The target is swarming motility protein ybiA from Trifolium, possibly a single domain of it.

Target sequence: MDELSPANPSEMVIPKFDGEIDAYWWVLCTEKYFKHWRTPDTYKMIVAGFAMKGPALTWWLHWYPRHQWVNWDAFAAIFLWKFKPEW

Starting nanobody, numbered sequentially along the chain: QVQLQESGGGLVQAGGSLRLSCAASGNISSRHLMGWYRQAPGKEREFVAGIIGGGITFYADSVKGRFTISRDNAKNTVYLQMNSLKPEDTAVYYCAVAADPDRSPYTDADYWGQGTQVTVSS

Backbone model:
């Protein structure tokens, strides 16, 4: 099942995150998606998980079950700490 | 290894304020995540607030706007200012430290303080 399918009538999509693209840019794009669609807070982490691919998906599958307490703000802070440590 | 000591808990009326402190000893970096968690009787421990890096803060939705986390790196101390307290804020409050983003307070041992009781009466 396509995550954020282009067939979605509104056409706003989240780019996939593989660990190589700029993590801050990915967070900004994802926040624009949430604002555009008025994504309920309870769904934001589900959407984030579907955006992960390759090595980032491998990390997510181990990381997220151990961090289910996070909301988006906490996740974004920790995600940038992980993937943009010079930040 | 890090040792954590919470203080500042107590009994307070609804609408009141408390300030919690967590003094850390040992090797602490400004890049460590320091945070507060709480556990009410019969409930799972839940995240309250965190601070990392250059002072990036984040909060659980239930406390946003009422609680403020801050850090004094000179004293290796993190604070939680709790305003507009409600009976549902009643819990043991724990300080926790994570040295890297992969660690979790729910699955990794020995990143917790001993806890300080906060009781908010109606």

All structures and binding changes here are a computational model's predictions, not measurements.

## Mutant 1

A98L+P105L is less likely to bind than the starting design, by the model. Both CDR3 residues originally only graze the target. L98 now rests against target W81, while L105 lies against target H67, W69 and I78 and makes a backbone hydrogen bond to H67. Leucine looks well suited to these largely nonpolar surfaces, but binder L33 loses target I78 and binder F58 loses target D73, which may offset the gains.

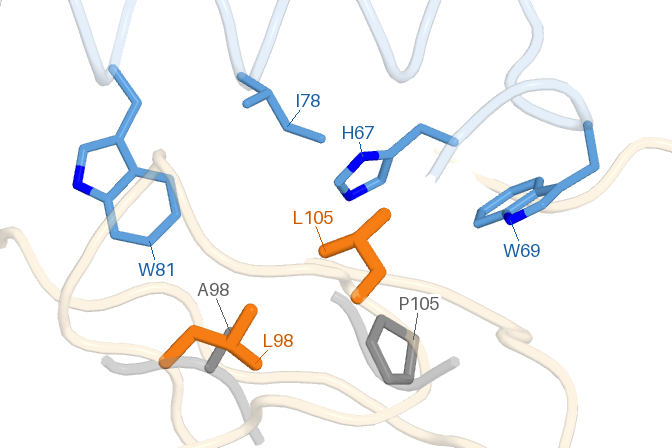
A98L+P105L near target H67, W69, I78 and W81, with old side chains gray, new ones orange and target residues blue. In every panel, a dashed line is a polar contact in that particular model; the discussion ignores those that don't recur across predictions.

## Mutant 2

A98L+A99K+Y106L also lowers the predicted chance of binding, so the starting design remains the current lead. In CDR3, L98 again meets target W81, which K99 only brushes, as the alanine did. L106 keeps the tyrosine's contact with target W69 and adds H67. Binder F58 picks up target I78, but the same L33 and F58 contacts vanish as in mutant 1.

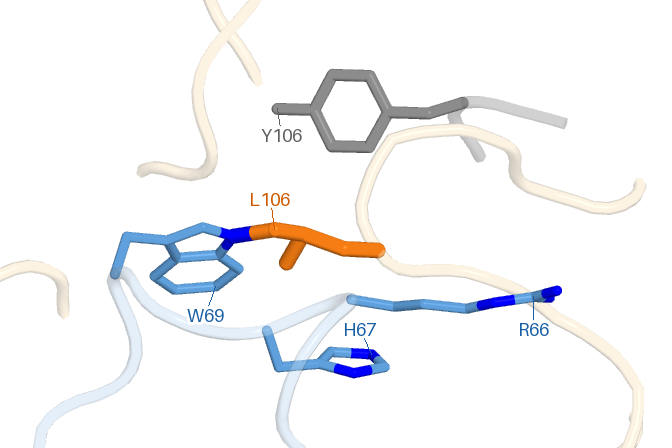
Y106L beside target R66, H67 and W69, with the old binder overlaid on the new pose.

## Mutant 3

With I52A+D102S+P105F, the model finds binding far less likely. It cannot place this nanobody reliably, so only the old contacts offer clues. I52 in CDR2 covers target A77 and W81, and D102 in CDR3 has a hydrogen bond to target W59 and a salt bridge to K82. Alanine offers less nonpolar surface and serine has no charge, while F105 adds a bulky ring near target W69. Any of these could be responsible.

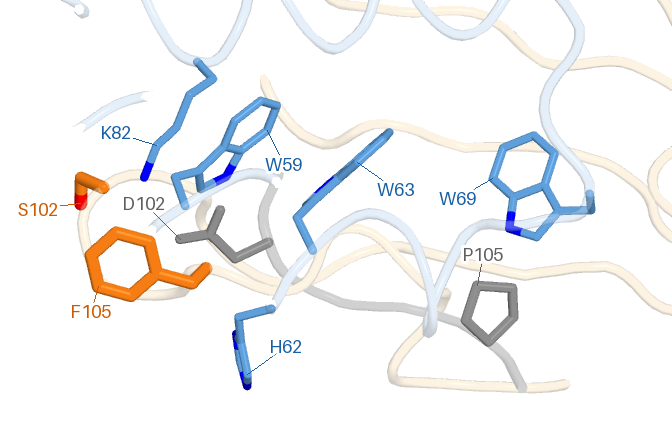
D102S+P105F on the earlier pose, near target W59, W63, W69 and K82.

## Mutant 4

A98L+A99K+P105L is more likely to bind, by the model, and becomes the current lead. L98 sits against target W81, and L105 reaches target I78 while its backbone hydrogen-bonds to H67. Binder F58 keeps target D73 this time, though some packing by binder L33, F47 and S104 is lost.

The only difference from mutant 1 is A99K, so the lysine helps in this background. Its faint contact with target W81 does not explain why. An indirect effect on the loop's shape is possible.

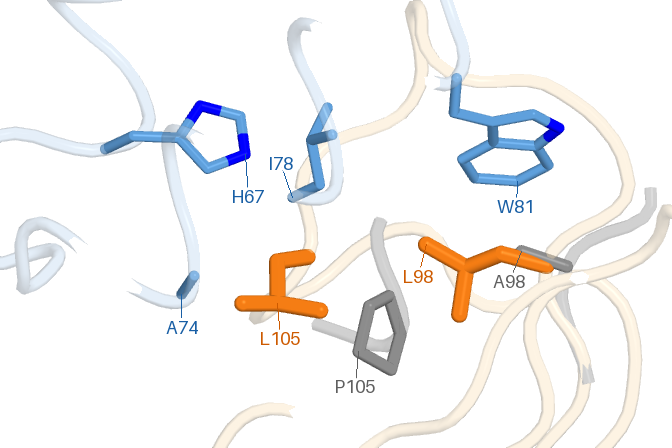
A98L+P105L near target H67, A74, I78 and W81, with the old binder overlaid on the new pose.

## Mutant 5

G54S+Y106L raises the predicted likelihood of binding again, and both replacements carry forward. In CDR2, S54 touches target W87, where glycine had no lasting contact. L106 retains target H67 and W69, adds I78 and forms a backbone hydrogen bond to H67. Binder F47 regains target W69, although the hydrogen bonds from binder P101 to target W63, D102 to W59 and L105 to H67 drop out.

Better nonpolar packing may outweigh those losses. Y106L was also in mutant 2, so any benefit from it may depend on its neighbors.

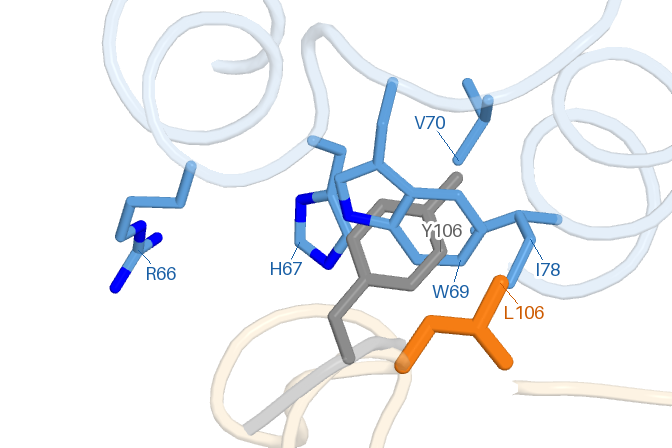
Y106L among target R66, H67, W69, V70 and I78.

## Mutant 6

I52T+F58P makes binding much less likely in the model, which finds no dependable pose. In the current lead, these CDR2 residues lie along a target helix, I52 against A77, L80 and W81, and F58 against D73, A74 and A77. Threonine is smaller and more polar than isoleucine, and proline removes the aromatic ring and may distort the strand. Together they probably strip much of the helix's nonpolar cover.

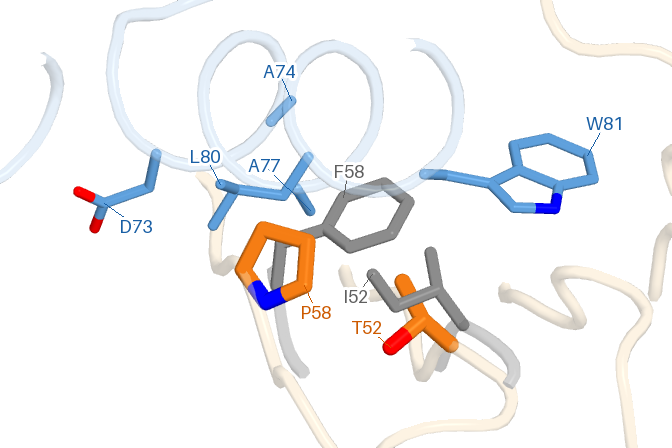
I52T+F58P facing target D73, A74, A77, L80 and W81.

## Mutant 7

For L33R+L98I+T107R, the predicted chance of binding falls steeply, and no trustworthy complex emerges. L33 in CDR1 and L98 both normally rest on target W81, while T107 hydrogen-bonds to target W69. The arginines would bring long, charged side chains up to these tryptophans, and isoleucine moves a branch closer to the backbone. Crowding or buried charge is a plausible cause.

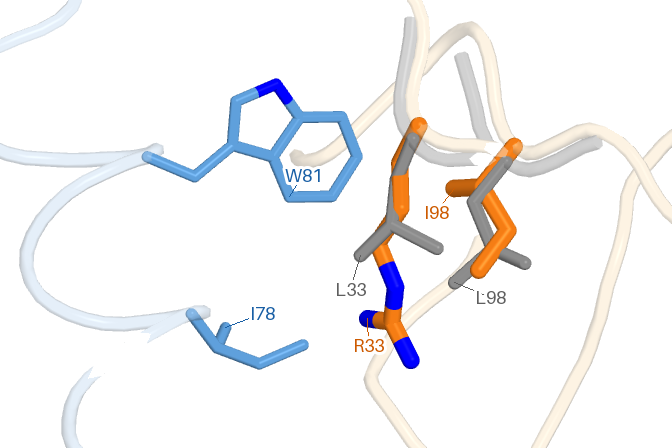
L33R+L98I on the earlier pose, beside target I78 and W81.

## Mutant 8

The model rates H32D+R103K+A109P more likely to bind, making it the current lead. The replacements themselves hardly engage the target. D32 in CDR1 grazes target W81 as the histidine did, and K103 skims target W63, R66 and H67, where the arginine had no stable contact. Position 109 stays clear of the target.

Elsewhere, the hydrogen bonds lost in mutant 5 return, while binder S54 loosens from target W87, L105 leaves R66 and L106 loses its bond to H67. Proline might steady CDR3, but no replacement is tested separately.

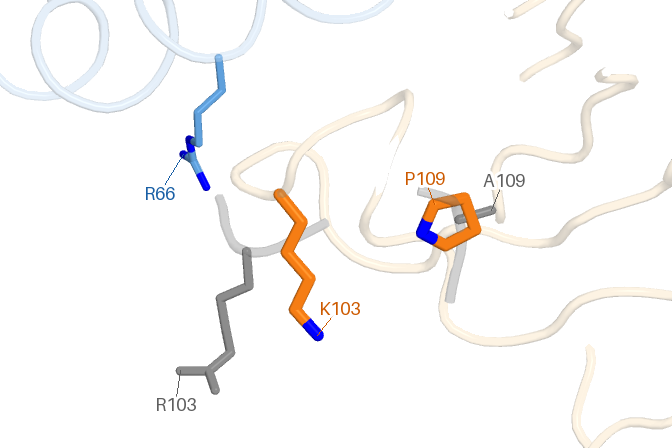
R103K+A109P, with target R66 drawn.

## Mutant 9

L33K+I56S+L106Y is far less likely to bind, by the model, and has no reliable pose. K33 puts a charge where leucine met target W81. In CDR2, S56 is a small polar substitute for the isoleucine spanning target A77 and W87. Tyrosine at 106, next to target W69, was tolerated in earlier leads, so the other two replacements are the likelier cause.

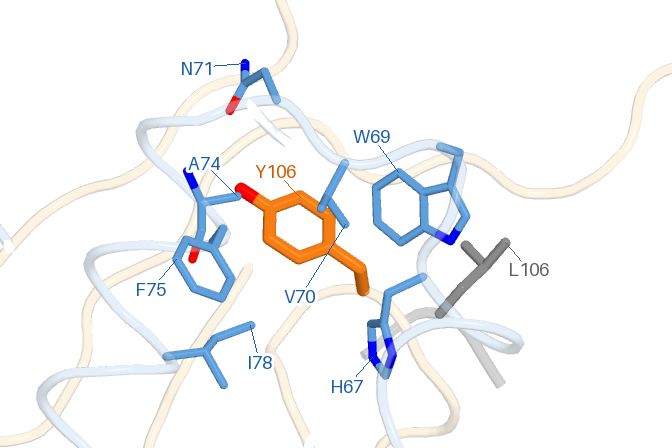
L106Y on the earlier pose, near target H67, W69, A74 and I78.

## Mutant 10

D32E+I52G+Y59F sharply reduces the modelled likelihood of binding. The longer E32 reaches target W81, and F59 in CDR2 keeps its hydrogen bond to target N71, which uses the backbone and needs no hydroxyl. G52, however, gives up target A77 and W81 entirely. Binder R31 and D61 also lose hydrogen bonds to target W81 and N71, and I56 loses W87. The gap at 52 is the most obvious suspect.

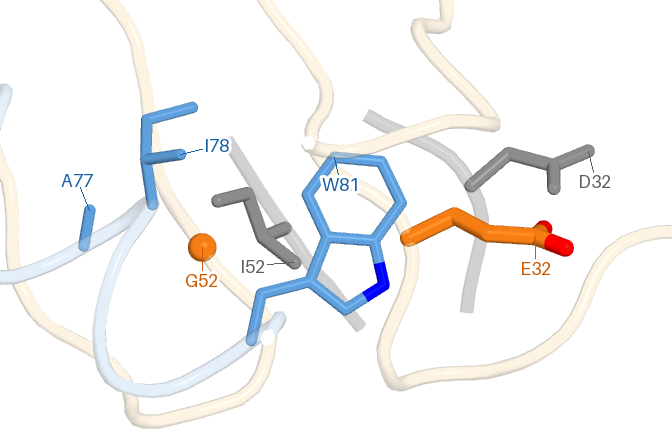
D32E+I52G near target A77, I78 and W81.

## Mutant 11

Binding is far less likely for F58I+L98I+S104E, according to the model. I58 still touches target A74 and A77 but misses D73, and neighboring binder Y59 loses its backbone bond to target N71. I98 keeps target W81. In CDR3, E104 gives up serine's contact with target R66 and only grazes H67, so placing an acid near that arginine yields no salt bridge.

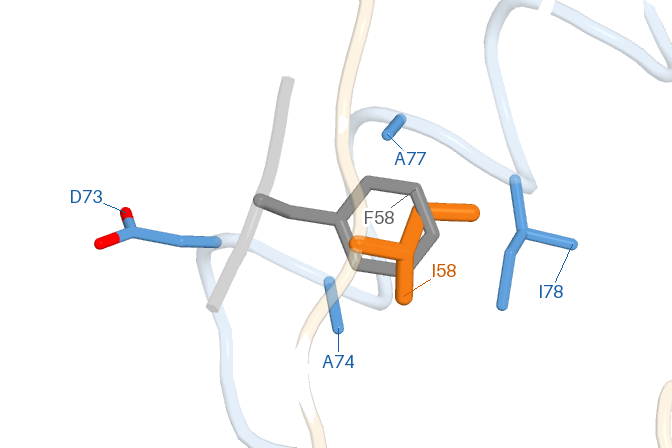
F58I against target D73, A74, A77 and I78.

## Mutant 12

S54T+F58W+L98I leaves the nanobody much less likely to bind in the model, with its placement uncertain. S54 had only a glancing contact with target W87, and L98 lay against target W81. F58 sits over target D73, A74 and A77, where tryptophan may be too large, although the branching introduced at 54 and 98 could also matter.

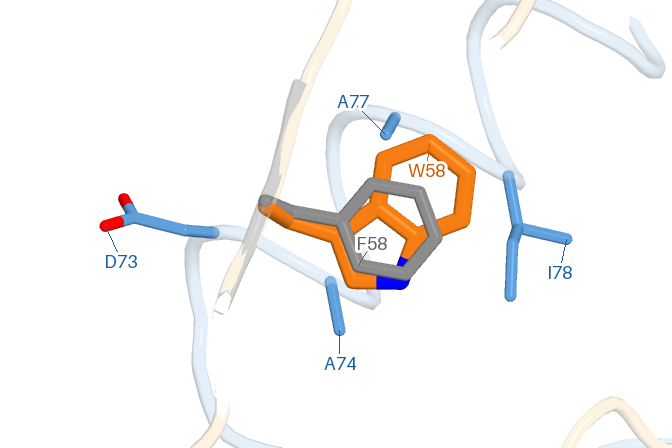
F58W on the earlier pose, over target D73, A74, A77 and I78.

## Mutant 13

L98F+D100S+K103S brings a large drop in the predicted chance of binding. F98 still meets target W81, and S100 brushes it as the aspartate did. S103 trades light contacts with target W63, R66 and H67 for a light one with K82. These small shifts do not explain the drop, though extra bulk and the removal of charges could reshape CDR3.

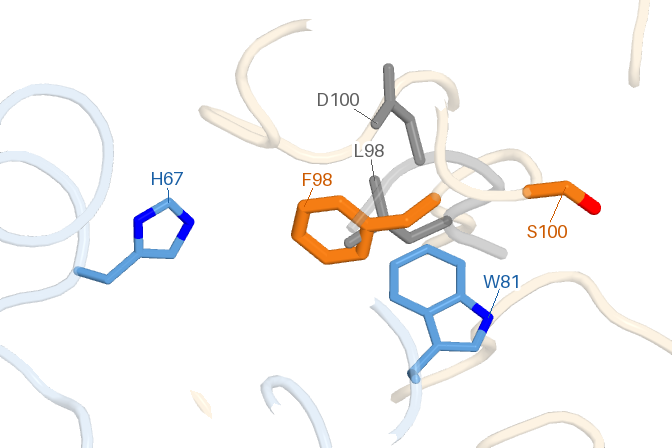
L98F+D100S near target H67 and W81.

## Mutant 14

By the model, D102Y+L105I is far less likely to bind. Y102 lies against target W59, H62 and K82, with backbone bonds to H62 and R66, but forfeits the aspartate's hydrogen bond to W59 and salt bridge to K82. I105 keeps the leucine's contacts and adds packing with target H67. Elsewhere, binder F58 shifts from target D73 to I78, P101 loses its bond to W63 and L106 loses W69. The added surface apparently cannot make up for these losses.

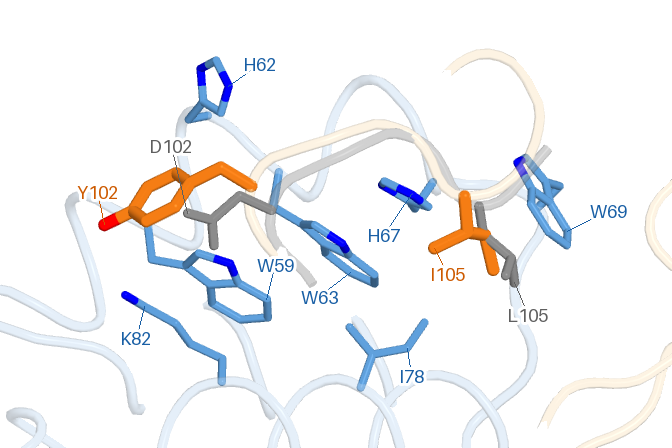
D102Y+L105I among target W59, H62, H67, W69, I78 and K82.

## Mutant 15

I52W+L98I+S104Q scores as much less likely to bind. W52 keeps target A77 and W81 and adds I78, while I98 and Q104 still touch target W81 and R66, respectively. Binder R31 gains a hydrogen bond to the backbone of target W81, but F58 loses target D73. The contacts hardly account for so large a decline, though the bulky tryptophan may nudge CDR2 out of position.

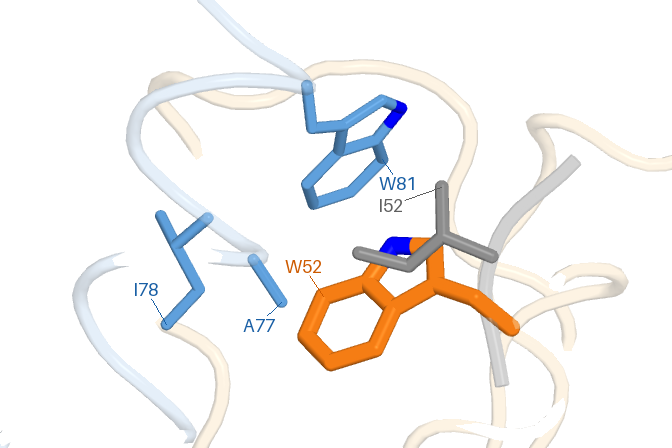
I52W against target A77, I78 and W81.

## Mutant 16

With D102S+S104R+L106I, predicted binding becomes far less likely, and the model settles on no convincing arrangement. S102 cannot form the aspartate's salt bridge to target K82. R104 would put a positive charge beside target R66, and I106 changes the shape presented to target W69. Poorer charge matching is a reasonable guess.

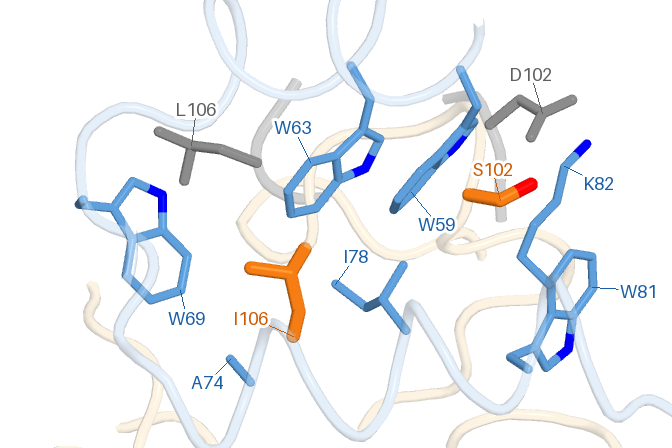
D102S+L106I near target W59, W63, W69, I78 and K82.

## Mutant 17

The model judges F58Y+S104T+L106D far less likely to bind and cannot position it with confidence. Y58 adds a hydroxyl to the ring covering target D73, A74 and A77, and T104 adds a methyl group beside target R66. D106 is chemically the harshest replacement, putting a charge where leucine lay against the ring of target W69.

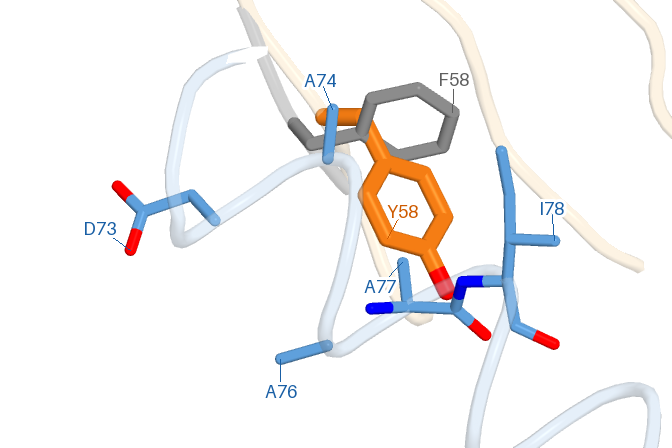
F58Y on the earlier pose, near target D73, A74, A76, A77 and I78.

## Mutant 18

L33I+I56S+D108E is also much less likely to bind, by the model, with no credible pose. I33 alters the branching next to target W81, and E108 lengthens a CDR3 acid that only skimmed target R66. As in mutant 9, S56 removes the nonpolar side chain spanning target A77 and W87, which makes it a reasonable suspect.

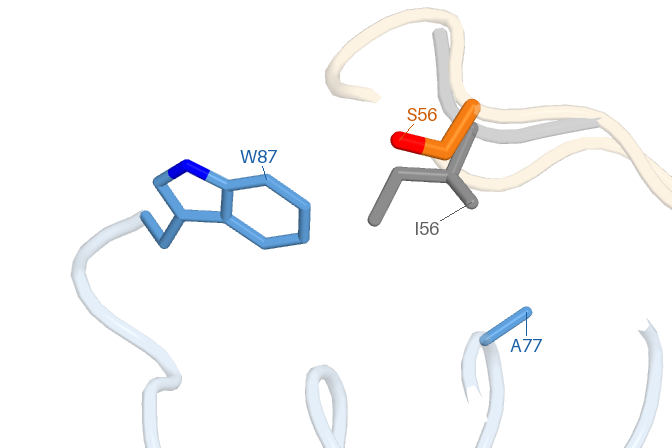
I56S on the earlier pose, beside target A77 and W87.

## The resulting design

The best design overall is mutant 8, carrying H32D+G54S+A98L+A99K+R103K+P105L+Y106L+A109P. The model considers it far more likely to bind than the starting nanobody and is confident in its interface.

Final sequence: QVQLQESGGGLVQAGGSLRLSCAASGNISSRDLMGWYRQAPGKEREFVAGIIGSGITFYADSVKGRFTISRDNAKNTVYLQMNSLKPEDTAVYYCAVLKDPDKSLLTDPDYWGQGTQVTVSS

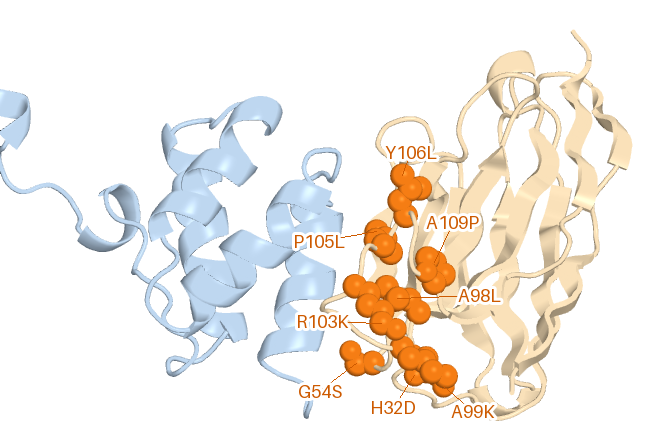
The final complex, with the target pale blue, the binder pale orange and side chains that differ from the start as orange spheres.

## What this target wants

The predictions favor close-fitting nonpolar cover for the target's A74, A77, I78 and W81 helix face and nearby W69 and W87. Binder L33, I52, L98 and P101 surround W81, I56 spans A77 and W87, and F58 covers D73, A74 and A77. Binder F47, L105 and L106 meet W69, with L105 also reaching I78.

Around that patch, the favored design keeps an acid at binder 102 for target K82 and W59, lysine at 64 for target D73, and a small serine at 104 beside target R66. Binder R31 hydrogen-bonds to target W81 and P85, Y59 and D61 to N71, and the CDR3 backbone to W63, R66 and H67. Residues with little direct contact can matter too, as K99 shows.

The predictions argue against shrinking or enlarging I52 and F58, making 33 or 56 polar, putting a charge at 106, removing the acid at 102, or swapping L98 for isoleucine or phenylalanine. These replacements always came with others, so each warning is an inference, strongest where different mutants agree, as at 52, 58 and 102.